# Nanobody edits against a DUF4258 protein from Thermofilum adornatum

The site on this DUF4258 domain-containing protein from Thermofilum adornatum poses a mixed chemical problem. A lysine-rich strand offers backbone hydrogen bonds, while the neighbouring helical surface sets hydrophobic side chains beside a glutamate. A binder has to cover the greasy parts without stranding polar groups away from water.

Target sequence: MIKKKLVFTKHAREAIVKRELDAESILNAILAPDELFWDRRSGCMVAIKKDDLALIVVYEVTNEKFRVVTAFKSSKLVKLIRSKLSKGFWVKIQ

Starting nanobody: QVQLVESGGGLVQAGGSLRLSCAASGFTVYLYNMHWYRQAPGKEREWVAAIEAGGGRTHYADSVKGRFTISRDNAKNTVYLQMNSLKPEDTAVYYCNVLIKIGIGIYNVYWGQGTQVTVSS

Structure prediction before any mutation:
Amino acid sequence: MIKKKLVFTKHAREAIVKRELDAESILNAILAPDELFWDRRSGCMVAIKKDDLALIVVYEVTNEKFRVVTAFKSSKLVKLIRSKLSKGFWVKIQ
Amino acid sequence: QVQLVESGGGLVQAGGSLRLSCAASGFTVYLYNMHWYRQAPGKEREWVAAIEAGGGRTHYADSVKGRFTISRDNAKNTVYLQMNSLKPEDTAVYYCNVLIKIGIGIYNVYWGQGTQVTVSS
């Protein structure tokens, strides 16, 4: 059986509590994103899972773990993506 | 050591039924949220169903609501997925999943080996 770790930075843990998010929803967004970007500035992956509100998860990945830097929900997903792409900050992966 | 072992997959005609089992060891299923995922060839892994720790509230993906039922037997430390009214679109490898917290902000993510479900038209 193969396992991988899901690890949260201090900032991510604080964001999760404040925004009432849960680890399983964050893992699902990472594993099965509706859209996936690479952030050129930070080197992080940005996974987006669409639901009532879009869940955005900013994370790093290694062979052994997903390291969540922050997560948040947005009602303005189209505007957010358009802004990041036009500025060259995000590169679409899928 | 944590282990998840899925079984009960097979070939079934559309409209048929199957019951999948996830035998767990190394932890008590009652104390954790338990999940089923599935993955069809060439597609992303898809969340299917969950049963919450303790009270056992259940949750389902829209694509399976009314057709699939997640349950557990705490004495056997086993989680089930009853799949009724099966469709060719349900063809996939089905995985059992659990997140186990091992420290502040650190979770181990466990998967079983998967069990193949094939639904023929």
């Amino acid at each position: 059986m193969i396992k991988k770790k899901l690890v949260f930075t201090k900032h991510a843990r604080e964001a999760i509590v404040k925004r009432e998010l849960d680890a399983e929803s964050i893992l699902n967004a990472i594993l099965a994103p509706d859209e996936l970007f690479w952030d050129r500035r930070s080197g992080c992956m940005v996974a987006i899972k669409k639901d009532d509100l879009a869940l955005i998860v900013v994370y790093e990945v290694t062979n052994e773990k997903f390291r969540v830097v922050t997560a948040f929900k947005s009602s303005k997903l189209v505007k957010l993506i358009r802004s990041k792409l036009s500025k060259g900050f995000w590169v679409k992966i899928q | 050591q944590v282990q998840l072992v899925e079984s009960g997959g097979g070939l079934v005609q559309a409209g048929g039924s199957l019951r999948l089992s996830c035998a767990a060891s190394g932890f008590t299923v009652y104390l954790y949220n338990m999940h089923w995922y599935r993955q069809a060839p060439g597609k992303e892994r898809e969340w299917v169903a969950a049963i919450e720790a303790g009270g056992g509230r259940t949750h389902y993906a829209d694509s399976v609501k009314g057709r699939f039922t997640i349950s557990r037997d705490n004495a056997k430390n086993t989680v089930y997925l009853q799949m009724n009214s099966l469709k060719p679109e349900d063809t996939a490898v089905y995985y059992c999943n659990v997140l186990i917290k091992i420290g502040i902000g650190i979770y181990n993510v466990y998967w079983g080996q998967g069990t193949q479900v094939t639904v023929s038209s």

Residues are numbered sequentially along each chain, not by an antibody scheme. All structures were modelled, and every gain, loss or tie in binding was a computed judgement rather than a measurement.

In the starting model, the binder's CDR3 residues Gly105, Tyr107 and Val109 formed backbone hydrogen bonds with target Phe8, Leu6 and Lys4, respectively. Binder Leu99 lay against the helical surface, and Asn33 and His35 in CDR1 met target Glu24. Each variant was made from, and compared with, the parent sequence, meaning the best design up to that point.

## CDR3 along the target strand

Tyr110Asn, at the end of CDR3, was predicted to be helpful. The tyrosine had rested against target Met1 and Lys3, whereas the asparagine made no lasting contact. Next door, binder Val109 gained contacts with target Lys5 and Leu6, so removing the ring may have let the loop settle closer to the strand. This variant became the parent sequence.

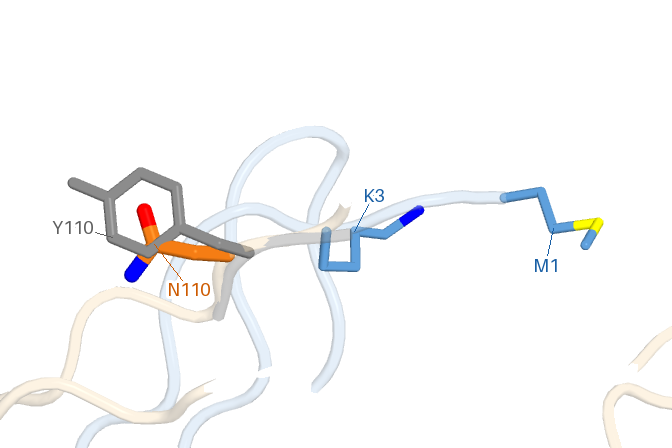
Tyr110Asn near target Met1 and Lys3, with the old side chain in gray, the new one in orange and target residues in blue. The close-ups each come from a single predicted structure, whose polar contacts are dashed; a bond that most other predictions lack is treated as absent in the text.

With Val109Asp, predicted affinity decreased sharply. The valine had shared a backbone hydrogen bond with target Lys4 and touched Lys4, Lys5 and Leu6. The nanobody now adopted a different pose, in which the aspartate formed a salt bridge with target Arg40. A carboxylate probably suited the original, partly hydrophobic seat poorly, despite the lysines nearby.

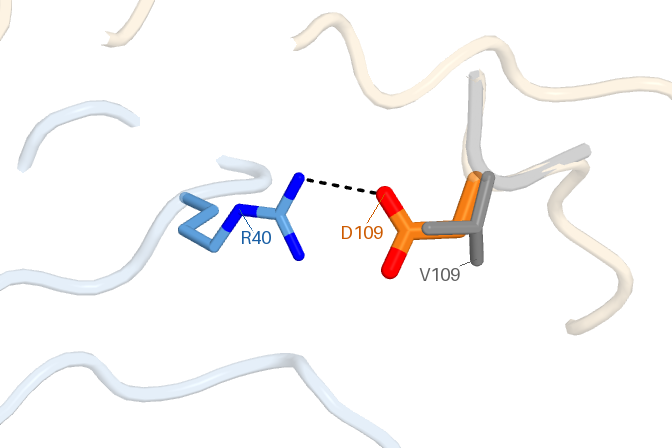
Val109Asp and target Arg40, with the old binder laid onto the new pose.

Ile106Pro/Tyr107Arg underperformed badly in silico and gave no reliable complex. Binder Ile106 had touched target Val7, while Tyr107 had paired with the Leu6 backbone and leaned on Phe8 and Ala23. Proline restricts the backbone and arginine brings charge to a nonpolar surface, so either edit could have been responsible.

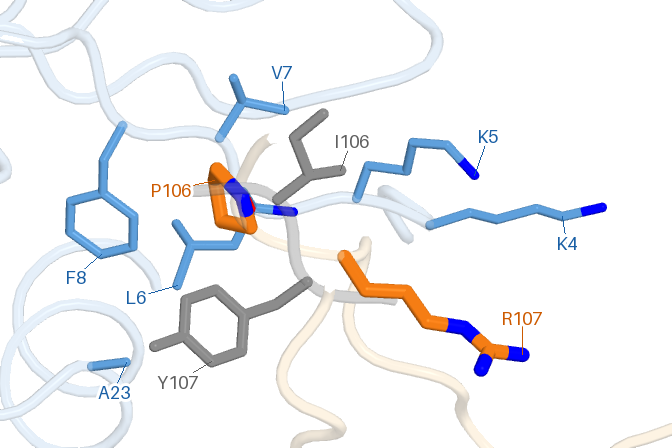
Ile106Pro/Tyr107Arg laid onto the earlier pose, beside target Lys4 to Phe8 and Ala23.

Gly105Leu was expected to be a much weaker binder. The leucine kept the glycine's backbone hydrogen bond to target Phe8 and added contacts with Phe8 and Arg13. Elsewhere, binder Tyr107 gained side-chain contact with target Leu6, and Val109 lost Lys5. These shifts did not explain so large a decline, but the loop may need a conformation that glycine adopts most easily.

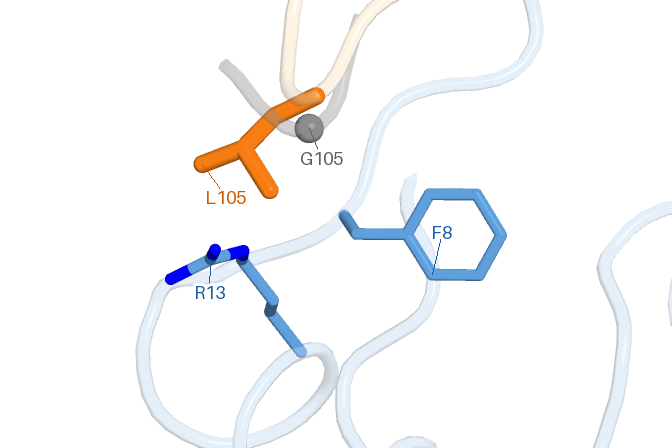
Gly105Leu beside target Phe8 and Arg13.

## The base of CDR3 and the helical surface

Leu99Asn was predicted to be very harmful. The binder's leucine had covered target Ala23, Glu24 and Leu27, and with asparagine the nanobody could not be placed with confidence. The two side chains are similar in size, which suggested that the patch needed a hydrocarbon rather than a polar amide.

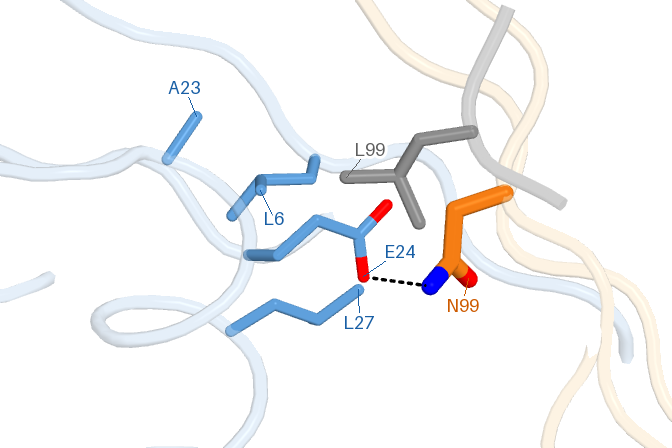
Leu99Asn with target Leu6, Ala23, Glu24 and Leu27.

The modelled interaction got weaker with Asn97Phe. The binder's asparagine had only grazed target Leu27, and the phenylalanine made fuller contact with it, but binder Ile106 lost its hold on target Val7. Although the ring matched the leucine chemically, its bulk may have disturbed the seating of the rest of CDR3.

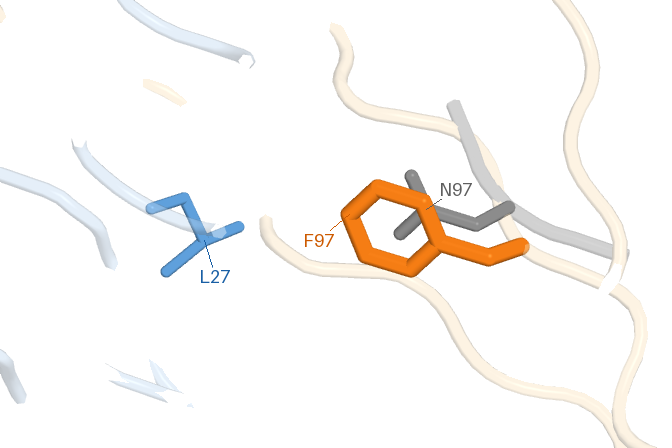
Asn97Phe next to target Leu27.

## CDR3 where strand and helix meet

For Gly105Glu/Tyr107Leu, predicted affinity decreased greatly, and no dependable pose emerged. The edits affected the binder residues paired with the backbone of target Phe8 and Leu6. One put a charged side chain where there had been none, and the other removed the ring from Phe8 and Ala23. Their effects could not be separated.

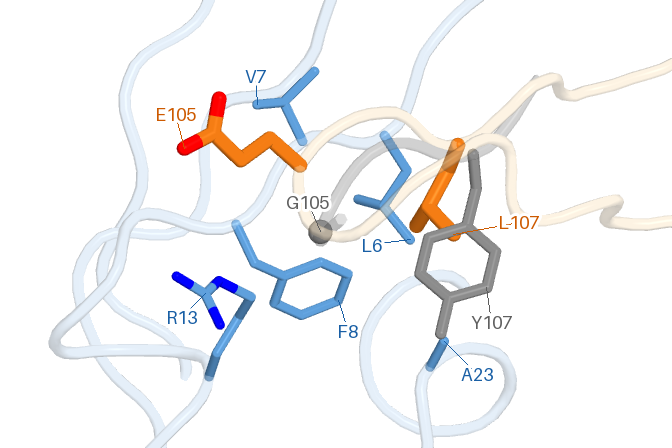
Gly105Glu/Tyr107Leu laid onto the earlier pose, with target Leu6, Val7, Phe8, Arg13 and Ala23.

Tyr107Ile, as a single edit, also underperformed by a wide margin in silico, leaving the binding geometry uncertain. Isoleucine is hydrophobic and well suited to strands, but it is shorter than tyrosine and has no flat face. It probably could not span target Phe8 and Ala23 while its backbone paired with Leu6.

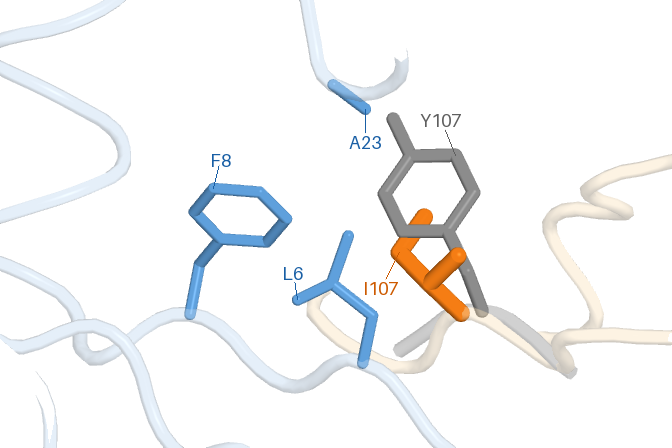
Tyr107Ile laid onto the earlier pose, beside target Leu6, Phe8 and Ala23.

Leu99Phe was expected to be a far weaker binder, and no trustworthy arrangement of the two proteins was found. Because the edit kept the position nonpolar, the result suggested that the space over target Ala23, Glu24 and Leu27 selected for shape too, fitting a branched leucine better than a rigid ring.

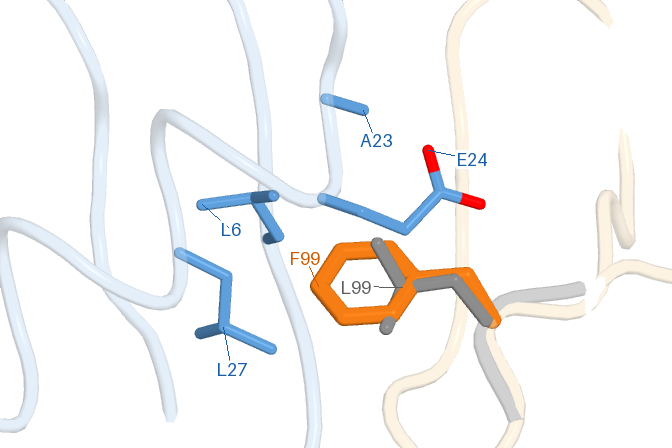
Leu99Phe laid onto the earlier pose, with target Leu6, Ala23, Glu24 and Leu27.

Leu99Asp made the modelled interaction much weaker and left the pose unresolved. In the leucine's place, a carboxylate would have been shielded from water by target Ala23 and Leu27 and set close to the like charge of Glu24, both plausible penalties.

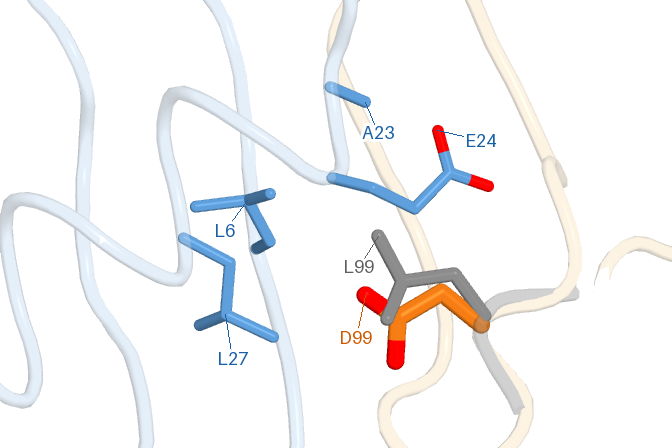
Leu99Asp laid onto the earlier pose, facing target Leu6, Ala23, Glu24 and Leu27.

Gly105Ala was predicted to be strongly harmful, with no convincing complex. Alanine could in principle make the same backbone hydrogen bond to target Phe8, and it adds only a methyl group. Together with the leucine result, this pointed to a need for glycine's conformational freedom or its lack of bulk.

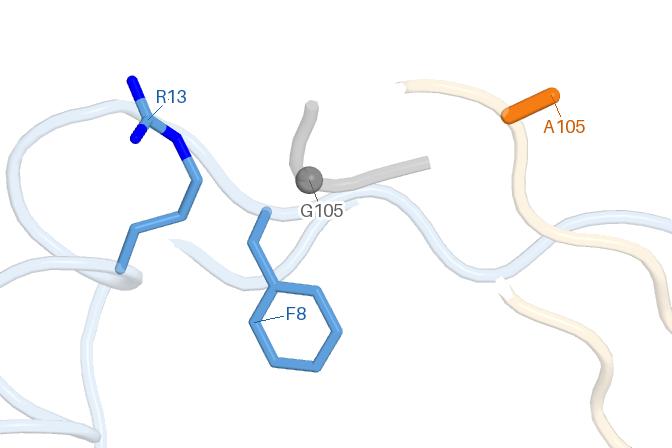
Gly105Ala laid onto the earlier pose, near target Phe8 and Arg13.

Predicted affinity fell steeply with Leu99Lys, for which the model settled on no clear pose. Lysine might have paired with target Glu24, but it would also have replaced the compact cover over Ala23 and Leu27 with a flexible, charged chain. Opposite charge apparently could not substitute for hydrophobic fit here.

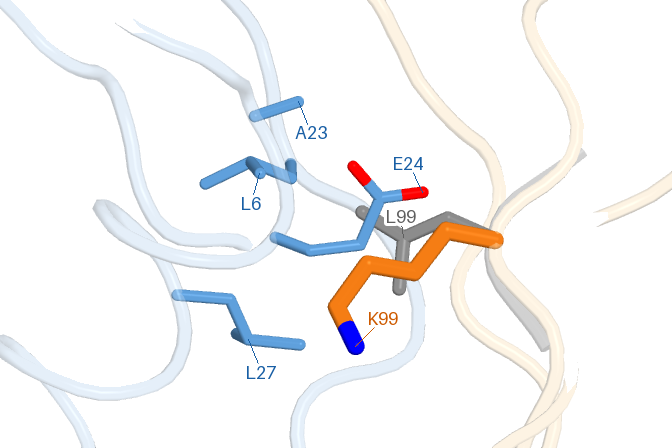
Leu99Lys laid onto the earlier pose, with target Leu6, Ala23, Glu24 and Leu27.

Leu99Tyr heavily underperformed the parent sequence in silico and likewise lacked a credible pose. Like phenylalanine, tyrosine was probably too bulky for the leucine's place against target Ala23, Glu24 and Leu27, and its hydroxyl offered no evident compensation.

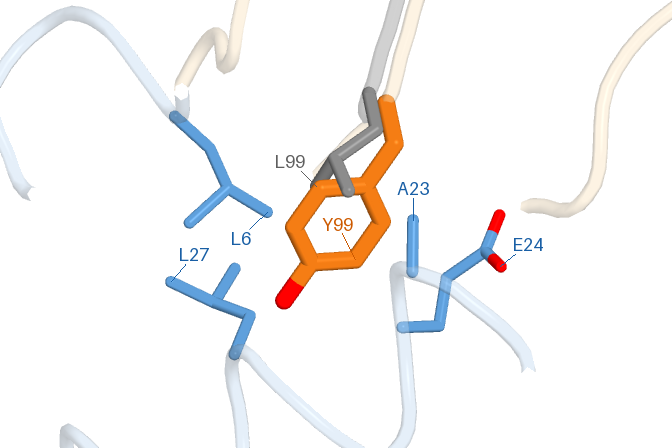
Leu99Tyr laid onto the earlier pose, against target Leu6, Ala23, Glu24 and Leu27.

## The CDR3 tip and CDR2

Ile104Leu was predicted to be harmless, with no clear benefit. Both isomers lay against target Arg13, so this contact at the tip of CDR3 seemed indifferent to where the side chain branched. The parent sequence kept its isoleucine.

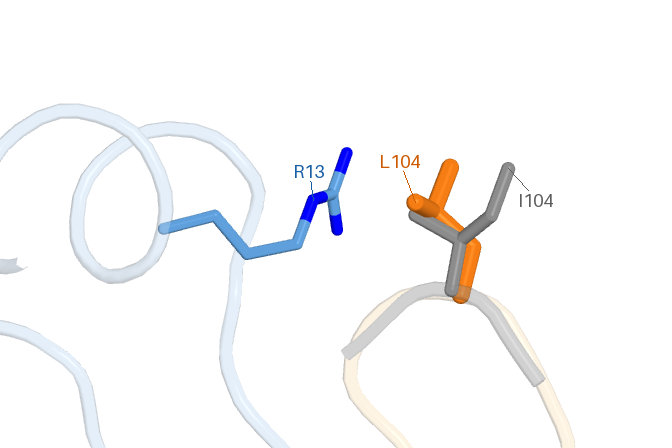
Ile104Leu beside target Arg13.

Ala53Arg, in CDR2, was expected to be a much stronger binder. Neither the alanine nor the arginine touched the target consistently. In the framework, however, binder Glu44 gained contact with target Gln94, and Arg45 formed a hydrogen bond to the backbone of target Leu31. Binder Tyr107 also added side-chain contact with target Leu6, while Ile106 lost Val7. The effect appeared indirect, and the contacts did not reveal how the arginine produced it. The edit joined Tyr110Asn in the parent sequence.

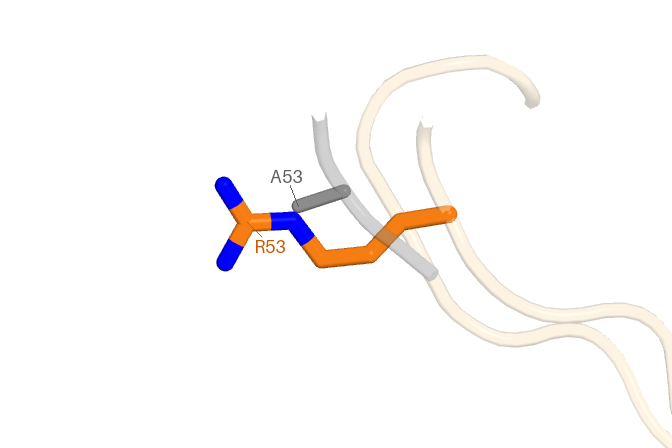
Ala53Arg, with no target residue close enough to be drawn.

## The strand-pairing segment of CDR3

With Tyr107Trp/Val109Tyr, the modelled interaction got far weaker and the nanobody had no well-defined placement. Binder Tyr107 had contacted target Leu6, Phe8 and Ala23, and Val109 had contacted Lys4 and Leu27. Enlarging both may have crowded the interface and pushed the paired backbones apart, though neither edit was tested alone.

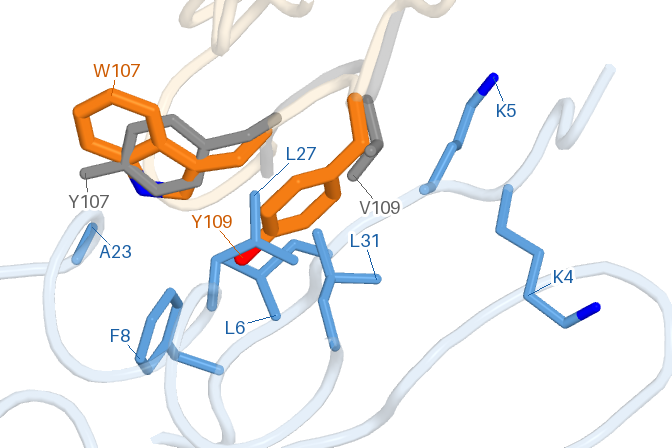
Tyr107Trp/Val109Tyr laid onto the earlier pose, with target Lys4, Lys5, Leu6, Phe8, Ala23, Leu27 and Leu31.

Tyr107Asp/Asn108Val was predicted to be severely harmful, again without a reliable complex. Aspartate replaced the binder's ring with a charge beside target Leu6, Phe8 and Ala23, and valine could not reproduce the asparagine's side-chain hydrogen bonding, which had been available to target Lys5. Either loss could have contributed.

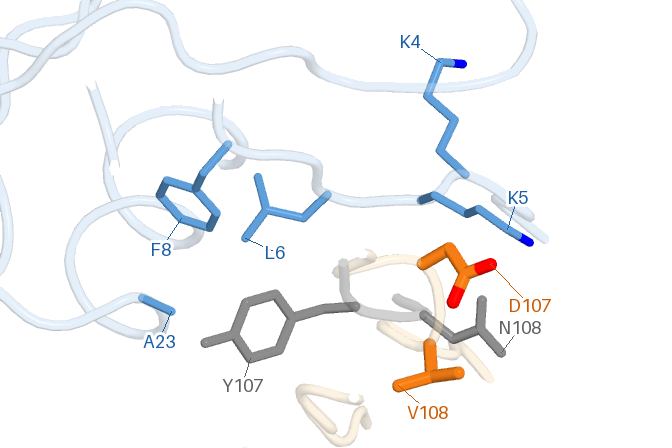
Tyr107Asp/Asn108Val laid onto the earlier pose, near target Lys4, Lys5, Leu6, Phe8 and Ala23.

## CDR1 and target Glu24

Predicted affinity increased with Asn33Lys/His35Lys. In the parent sequence, Asn33 had touched target Glu24 and His35 had formed a hydrogen bond with it. Both lysines lay against the glutamate, and Lys35 made a salt bridge to it. Charge pairing was a likely source of the gain, although the two edits were not isolated. Both were carried forward.

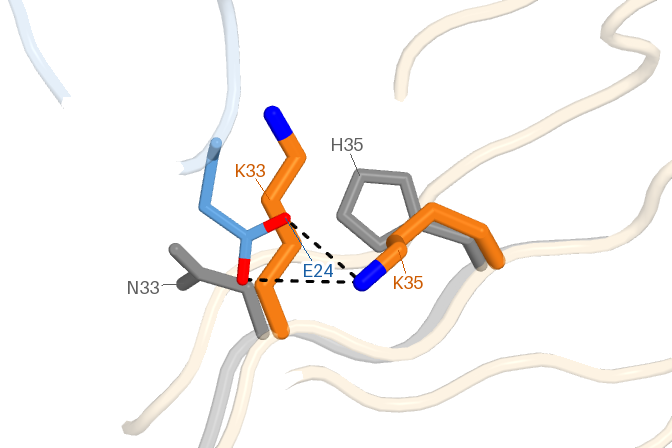
Asn33Lys/His35Lys around target Glu24.

## The final complex

The best design was Asn33Lys/His35Lys/Ala53Arg/Tyr110Asn. It far outperformed the starting nanobody in silico, and its interface was modelled with confidence.

Final sequence: QVQLVESGGGLVQAGGSLRLSCAASGFTVYLYKMKWYRQAPGKEREWVAAIERGGGRTHYADSVKGRFTISRDNAKNTVYLQMNSLKPEDTAVYYCNVLIKIGIGIYNVNWGQGTQVTVSS

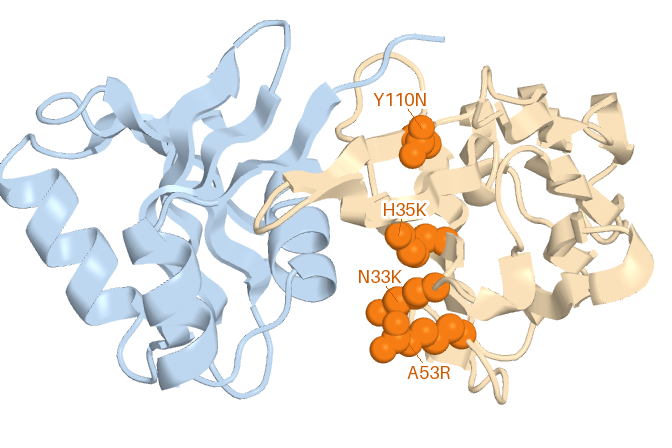
The whole final complex, with the target in pale blue, the binder in pale orange and side chains that differ from the start as orange spheres.

## What the target wants from a binder

The predictions favored a CDR3 that pairs its backbone with the target strand through Gly105, Tyr107 and Val109, with Asn108 hydrogen-bonded to target Lys5. Binder position 105 was best left as glycine, 107 as a tyrosine covering target Leu6, Phe8 and Ala23, and 109 as a small hydrophobic residue. Leucine was preferred at binder position 99, over target Leu6, Ala23, Glu24 and Leu27, while position 104 accepted isoleucine or leucine.

Around this core, the models favored the CDR1 lysine pair facing target Glu24, asparagine over tyrosine at binder position 110 and, for unclear reasons, arginine at 53. The framework completed the interface, with binder Tyr37, Arg45 and Trp111 gathered around target Leu31, Tyr37 also hydrogen-bonded to target Asn28, and Glu44 against target Gln94.

The predictions argued against a side chain at binder position 105, polar, charged or aromatic residues at 99, isoleucine at 107, aspartate at 109 and a bulky ring at 97. Added contacts alone did not ensure a better predicted binder, and new charge was favored outside the hydrophobic core rather than within it.